The target is a YugN-like family protein from Thermobacillus.

Target sequence: MIIEQSGLNGMTSDLAHLDESAEKLGFVRWQWEYNRATYDLKLEDRSNGDEYFLRISTRAVEGKLESPDAILSIESVYIGKATFPHGLDYESPIPEPILNTAKQRLNELKTLLS

Starting nanobody, numbered sequentially along the chain: QVQLQESGGGLVQPGGSLRLSCAASGRIGSNYRMSWFRQAPGKEREFVAVASRLTGRTFYADSVQGRFTVSRDDAKNTVYLQMNSLKPEDTAVYYCAILPVNSEGILKRYWGQGTQVTVSS

Predicted starting complex, target first:
């Protein structure tokens, strides 16, 4: 599920500030290329143990991801149900409590980056 | 417009100390970030230090870690760089930089005029 109305798409931040802001909200950064990273938040449905990941995709538009002065741009925000062994299911419905928590964290992040 | 005023550069002997300051004014917003860079003759401008306004954590280039200390006075929109145990290789023009809050655009880094630091016997 893509969250197109997050208010985050196109926002920019230096790496140090984005890392600290995201960490404060429970996100973990993953870097798989020299200029791309995601910030992932694991959300658990305690009623059945299902796990969801809220994922924020970013790209360095200035500098390198090894440097705290790099500038990152947020490209997309999406949420998926975790699947065995290491996938995301974008087609399954997202429980309303999970989606509400995700939206709250995105709003908090937007405030920290504004 | 954003304006940056650097001060505190000069000539110092190896092992000496200097304290740089940079004051920001103009349309900088409440969530701006200020940082230090330097450019030695014949080299590219490089990152030196930044202090987080969110957490107070500090970040340094490896070449200055343990010798330089960055700090802030948010009431004056001012950042400082305390430079200790100076070496000839620290000789450079030191630049203050700011990332002002821009509500919806791509952030651009704005630069001060620079202050010369020369470490020589």
């Amino acid at each position: 599920m893509i969250i197109e109305q997050s208010g985050l798409n196109g926002m920019t931040s230096d790496l140090a500030h984005l890392d600290e802001s995201a960490e404060k909200l429970g996100f973990v950064r993953w870097q798989w290329e020299y200029n791309r990273a995601t910030y992932d938040l694991k959300l658990e449905d305690r009623s059945n143990g299902d796990e969801y990941f809220l994922r924020i995709s970013t790209r360095a538009v200035e500098g390198k991801l090894e440097s705290p002065d790099a500038i990152l741009s947020i490209e997309s925000v999406y949420i998926g149900k975790a699947t065995f062994p290491h996938g995301l299911d974008y087609e399954s419905p997202i429980p309303e409590p999970i989606l509400n928590t995700a939206k709250q964290r995105l709003n908090e992040l937007k405030t920290l980056l504004s | 417009q954003v304006q940056l005023q650097e001060s505190g550069g000069g000539l110092v002997q190896p092992g000496g100390s200097l304290r740089l300051s940079c004051a920001a004014s103009g349309r900088i917003g409440s969530n701006y970030r200020m940082s230090w860079f330097r450019q030695a003759p014949g080299k590219e401008r490089e990152f030196v230090a930044v202090a987080s306004r969110l957490t107070g954590r500090t970040f340094y280039a490896d070449s200055v870690q343990g010798r330089f200390t960055v700090s802030r006075d948010d009431a004056k929109n001012t950042v400082y760089l305390q430079m200790n145990s100076l070496k000839p290789e620290d000789t450079a023009v030191y630049y203050c930089a700011i990332l002002p809050v821009n509500s919806e655009g791509i952030l651009k880094r704005y630069w001060g005029q620079g202050t010369q630091v020369t470490v020589s016997s």

All structures and binding effects here are computed predictions that still await experimental testing.

## Design 1

How does the nanobody with R33Y and R57Y fare against the target compared with the parent sequence, the best design so far?

It is predicted to fare far worse, with no reliable pose. Arg33 in CDR1 and Arg57 in CDR2 form salt bridges with the target's Asp14 and Glu23, respectively. Neutral tyrosines cannot replace that charge pairing, though either mutation could be responsible.

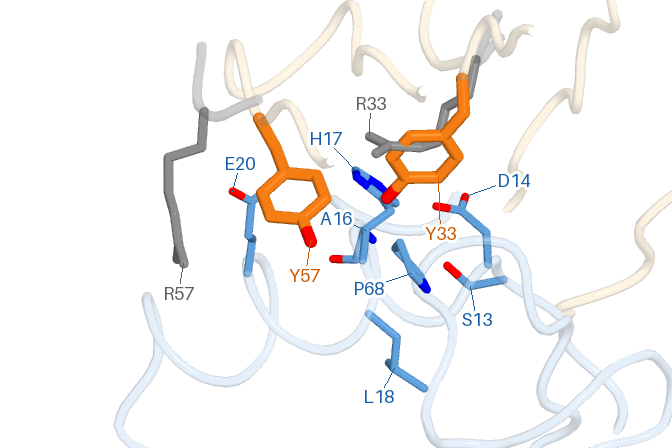
R33Y and R57Y are overlaid on the parent's pose near Asp14, His17 and Glu20, with old side chains gray, new ones orange and target residues blue. Only one of the repeated predictions is pictured each time, with dashes for its possible hydrogen bonds; the discussion ignores those that don't recur across predictions.

## Design 2

True or false: R33Y with L107Y changes predicted binding very little.

False; it deteriorates sharply, leaving the pose uncertain. Position 33 again gives up its charge, while tyrosine may crowd the spot where CDR3's Leu107 lies against the target's Thr12 and Ser13. R33Y is a recurring suspect but is never tested alone.

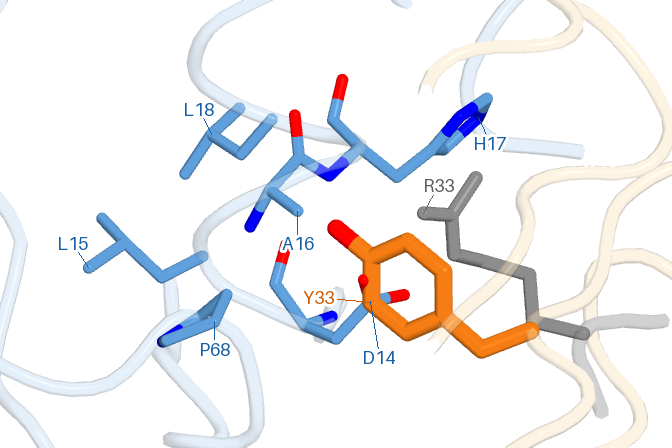
R33Y is overlaid on the parent's pose near the target's Asp14 and His17.

## Design 3

Claim: the S52D, L54I variant is a better predicted binder than the parent sequence. Agree or disagree?

Disagree; it ranks far lower and has no convincing pose. In CDR2, Ser52 hydrogen-bonds to the target's Glu20, which aspartate would probably repel. Leu54 rests on the target's helix at His17, Glu20 and Ser21, where isoleucine's different branching may also fit poorly.

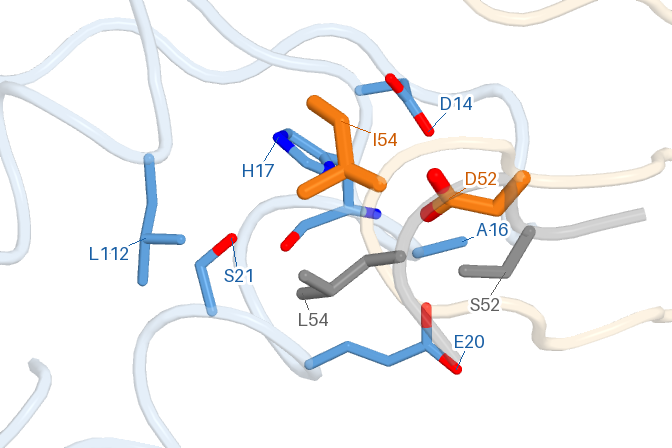
S52D and L54I are overlaid on the parent's pose near the target's His17, Glu20 and Ser21.

## Design 4

In which direction does S52I push predicted binding?

Upward, so this becomes the parent sequence. Ile52 trades serine's hydrogen bond for packing against the target's Ala16 and Glu20. Nearby, Phe59 loses touch with Glu20, and in CDR3, Ile106 takes over from Leu107 at the target's Thr12 and Ser13. The gain may reflect added nonpolar contact or these wider adjustments.

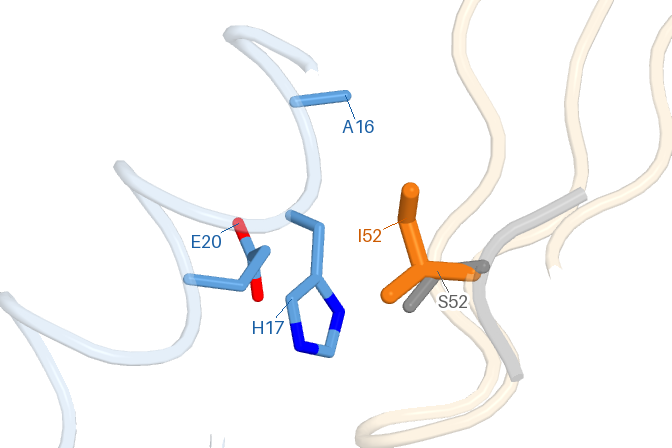
S52I is shown beside the target's Ala16, His17 and Glu20.

## Design 5

Should I expect F59Y with L107V to boost binding?

Yes, a large boost is predicted, and both mutations carry forward. Tyr59 keeps phenylalanine's packing on the target's Ala16 and Pro68, and its hydroxyl can now hydrogen-bond to Glu20.

Where Leu107 had no stable contact, Val107 nestles against the target's Thr12, Ser13 and Ile71. Its backbone and that of Gly105 hydrogen-bond to Thr12, while Ile106 withdraws. Valine's preference for extended backbones may suit this target strand, but the credit cannot be divided between the mutations.

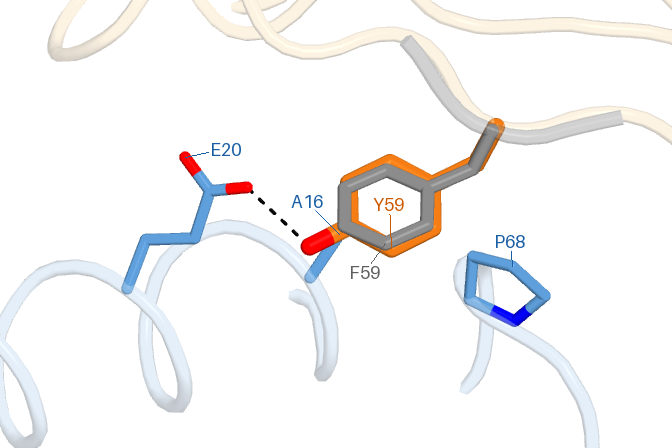
F59Y is shown beside the target's Ala16, Glu20 and Pro68.

## Design 6

How does the L54I, I106E variant compare with the parent sequence?

Its predicted binding is far worse, and no dependable pose emerges. Leu54 covers the target's His17, Glu20, Ser21 and Lys24, whereas Ile106 only grazes its Gly10 and Thr12. Disturbed helix packing is a plausible cause, as is adding negative charge near an acidic surface.

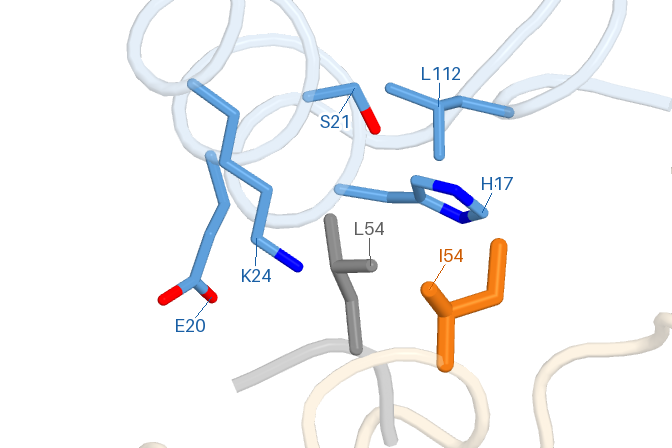
L54I is shown near the target's His17, Glu20, Ser21 and Lys24.

## Design 7

True or false: I52Y leaves predicted binding nearly unchanged.

False; it falls steeply. Tyr52 hydrogen-bonds to the target's Asp14 and packs on Asp14, Ala16 and His17, but gives up isoleucine's contact with Glu20. Leu54 also slips off the target's Glu20 and Ser21, and Tyr59 loses its hydrogen bond. The ring seems too bulky, making its own contacts at its neighbors' expense.

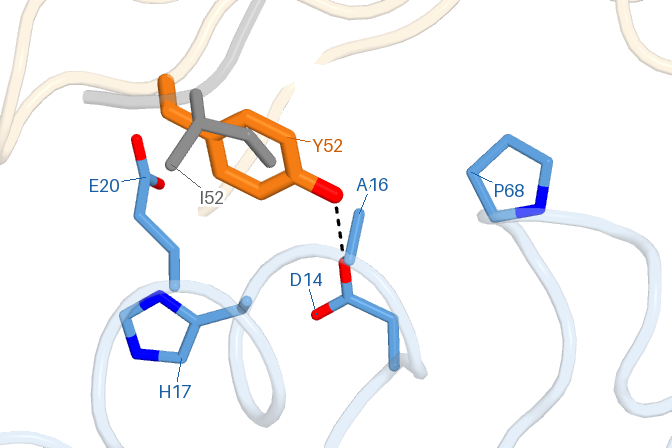
I52Y is shown beside the target's Asp14, Ala16, His17 and Glu20.

## Design 8

Claim: I106H improves predicted binding. Agree or disagree?

Disagree; it is about equal, so the parent sequence stays. Histidine replaces isoleucine's glancing contact with a hydrogen bond to the backbone of the target's Gly10. At the interface's edge, such a bond may be worth little more than the bond to water it replaces.

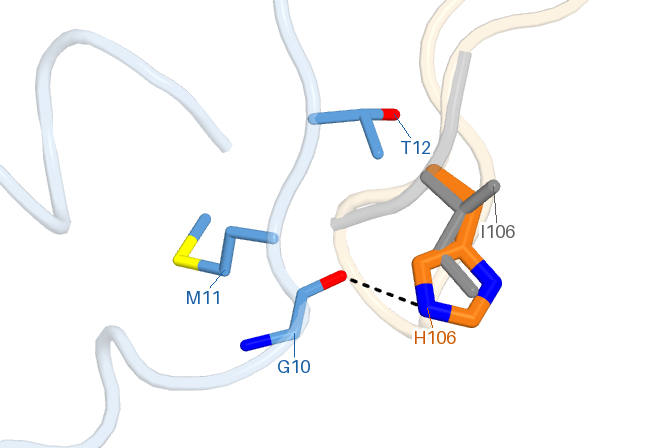
I106H is shown beside the target's Gly10, Met11 and Thr12.

## Design 9

Which way do R57K and R109L together move predicted binding?

Far downward, with no trustworthy pose. Arg57 here forms salt bridges with the target's Glu20 and Glu23; lysine keeps the charge but has less reach. Arg109 in CDR3 hydrogen-bonds to the backbone of the target's Asp69, which a leucine side chain cannot do. Either loss could matter.

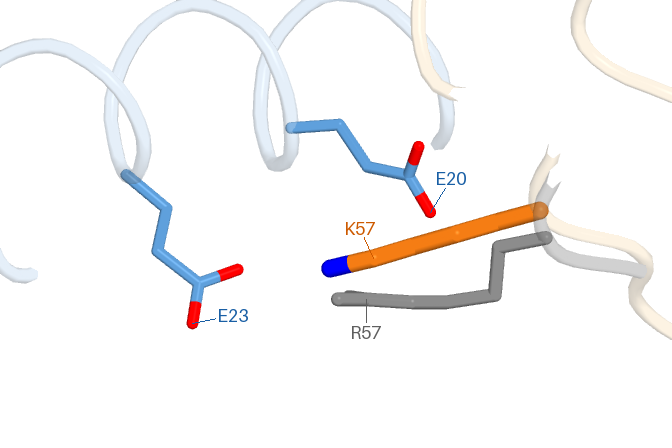
R57K is overlaid on the parent's pose near the target's Glu20 and Glu23.

## Design 10

Should I expect N31D to strengthen binding?

No, expect a large decline, with the pose left unresolved. Asn31 in CDR1 hydrogen-bonds to the backbone of the target's Leu112 and Ser114, at the end of a helix. Aspartate has a similar shape but lacks the amide donor, and its charge probably sits badly among the exposed carbonyl oxygens.

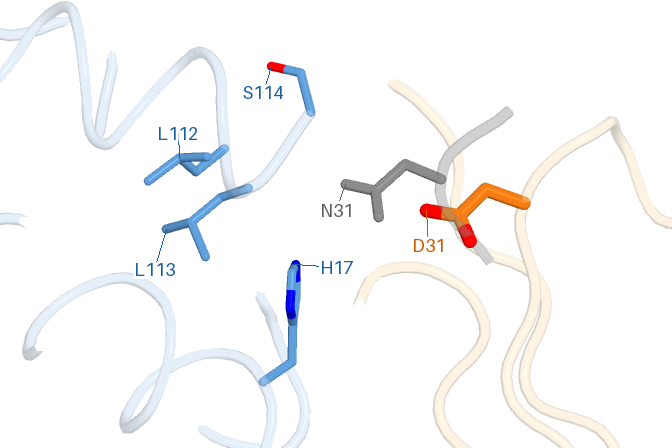
N31D is shown near the target's Leu112, Leu113 and Ser114.

## Design 11

How does the I52L, R109D variant fare relative to the parent sequence?

Far worse in the prediction, which settles on no clear pose. Leucine reshapes Ile52's contact with the target's Ala16 and Glu20. Asp109 cannot donate arginine's hydrogen bond and puts negative charge near the target's Asp69. That reversal looks the harsher change, although the pair does not prove it.

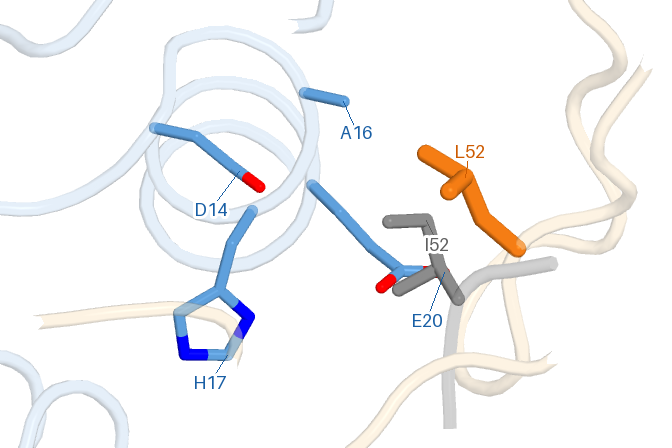
I52L is shown near the target's Ala16, His17 and Glu20.

## Design 12

True or false: R109K makes little difference to predicted binding.

False; it deteriorates greatly, and the pose becomes unreliable. Positive charge alone is therefore insufficient. Arginine's longer side chain and flat guanidinium group may be needed to reach the backbone of the target's Asp69, which would also fit the leucine and aspartate results.

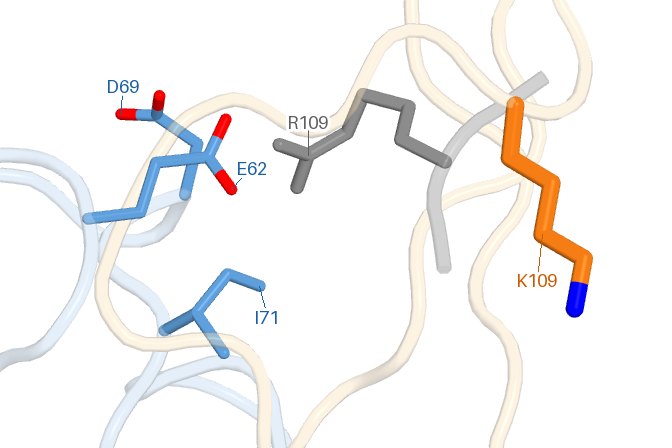
R109K is overlaid on the parent's pose near the target's Glu62, Asp69 and Ile71.

## Design 13

Claim: combining I52S and I106H gives a better predicted binder. Agree or disagree?

Agree, and this becomes the parent sequence. Ser52 regains its hydrogen bond to the target's Glu20, and His106 bonds to the backbone of the target's Gly10. Arg57 lets go of Glu20 but keeps Glu23.

Since I106H alone changed little, the gain probably comes from serine or from the combination. Isoleucine won earlier, before Tyr59 and Val107 arrived, so the preference at position 52 appears to depend on its surroundings.

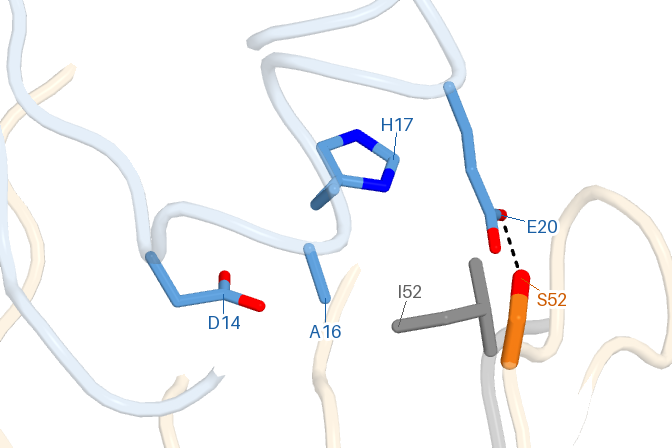
I52S is shown beside the target's Ala16, His17 and Glu20.

## Design 14

In which direction do L54M and Y59N shift predicted binding?

Steeply downward, with no credible pose. Flexible methionine may sit less snugly than Leu54 on the target's helix. Asparagine is probably too short to bridge the target's Ala16, Glu20 and Pro68 as Tyr59 does. Their separate effects are unknown.

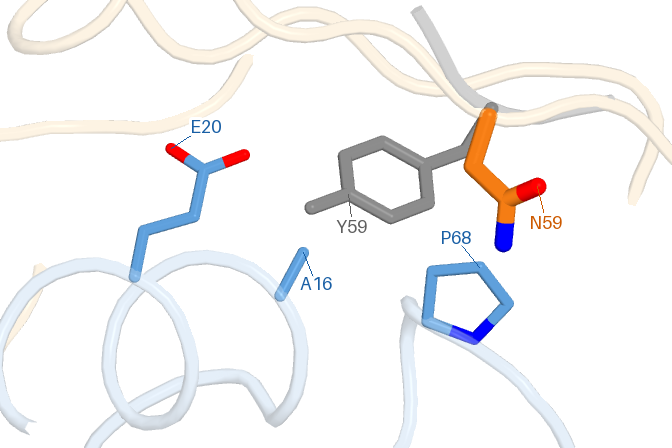
Y59N is overlaid on the parent's pose near the target's Ala16, Glu20 and Pro68.

## Design 15

Should I expect a boost from R57I with G105R?

No, a large drop is predicted, and the nanobody shifts position. Ile57 loses the salt bridge to the target's Glu23 and merely brushes Glu20. Arg105 finds no lasting contact, whereas glycine bonded backbone to backbone with the target's Thr12. Glycine's flexibility may permit that pairing, but either mutation could drive the drop.

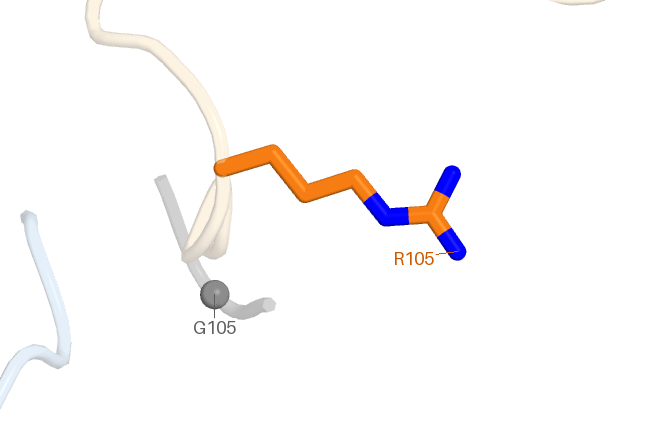
G105R is shown with the parent overlaid on the new pose and no target residue close enough to draw.

## Design 16

How does the T55L, V107L variant fare against the parent sequence?

It is predicted to fare worse. Leu55 in CDR2 still touches the target's Glu20 and hydrogen-bonds to it through the backbone, but lacks threonine's hydroxyl. Leu107 keeps the target's Thr12 and Ser13 yet loses Ile71, and His106 loses its bond to the target's Gly10. This fits a preference for valine without isolating it.

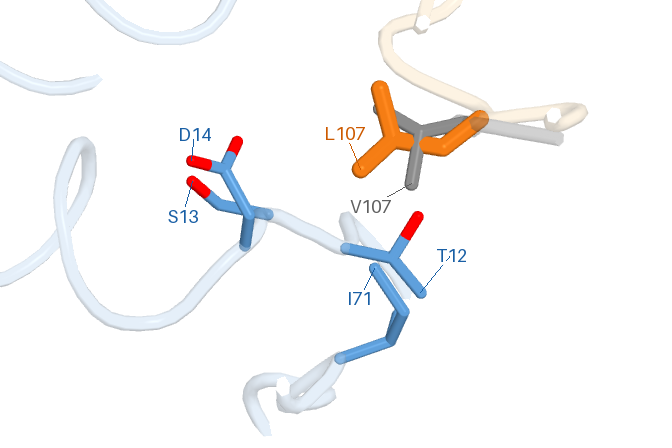
V107L is shown beside the target's Thr12, Ser13 and Ile71.

## Design 17

True or false: N31S with Y59K hardly alters predicted binding.

False; it worsens greatly, and the pose is in doubt. Serine may be too short to reproduce Asn31's bonds to the target's Leu112 and Ser114. Lysine could pair with the target's Glu20, but lacks the ring that Tyr59 lays against Ala16 and Pro68. Both may contribute.

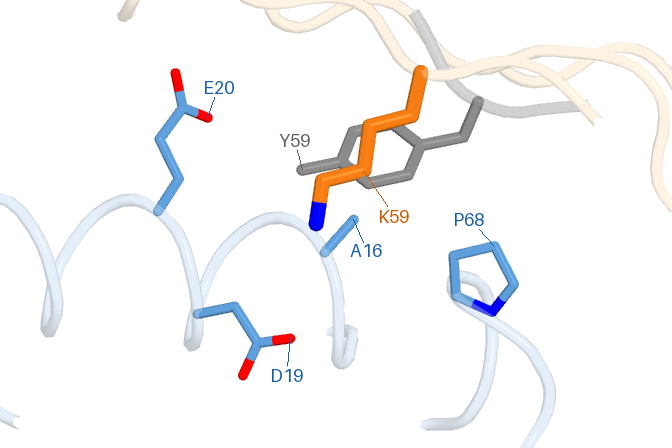
Y59K is shown near the target's Ala16, Asp19, Glu20 and Pro68.

## What the predictions favor

The best sequence is Design 13, which carries F59Y, I106H and L107V and is predicted to bind far better than the starting nanobody, with a confidently modelled interface.

Final sequence: QVQLQESGGGLVQPGGSLRLSCAASGRIGSNYRMSWFRQAPGKEREFVAVASRLTGRTYYADSVQGRFTVSRDDAKNTVYLQMNSLKPEDTAVYYCAILPVNSEGHVKRYWGQGTQVTVSS

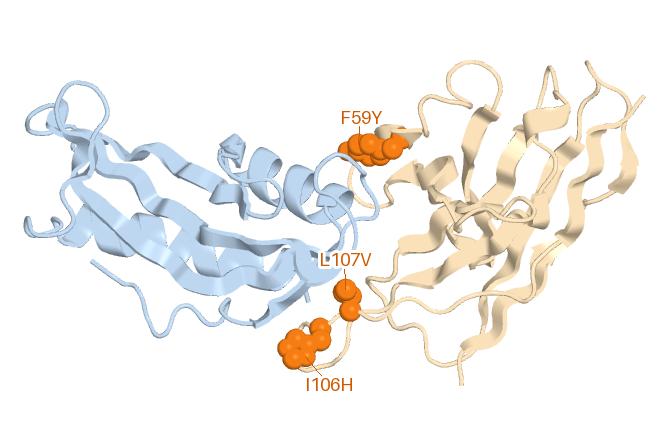
The final complex is shown with the target pale blue, the nanobody pale orange and the side chains that differ from the start as orange spheres.

The predictions favor a binder that surrounds the target's Glu20 with hydroxyl groups from Ser52, Thr55 and Tyr59, while Leu54 and the Tyr59 ring supply packing. Arg33 and Arg57 pair with the target's Asp14 and Glu23, and Asn31 and Arg109 hydrogen-bond to exposed target backbone.

In CDR3, Gly105 and compact Val107 pair with the target's strand at Thr12, while position 106 accepts isoleucine or histidine. The binder's Phe37, Phe47, Leu99 and Val101 add packing but were never varied.

The predictions most directly discourage aspartate at binder position 31, tyrosine at 52 and lysine at 109. Paired mutations also caution against adding acidic residues, removing the interface arginines, or replacing Leu54 or Tyr59.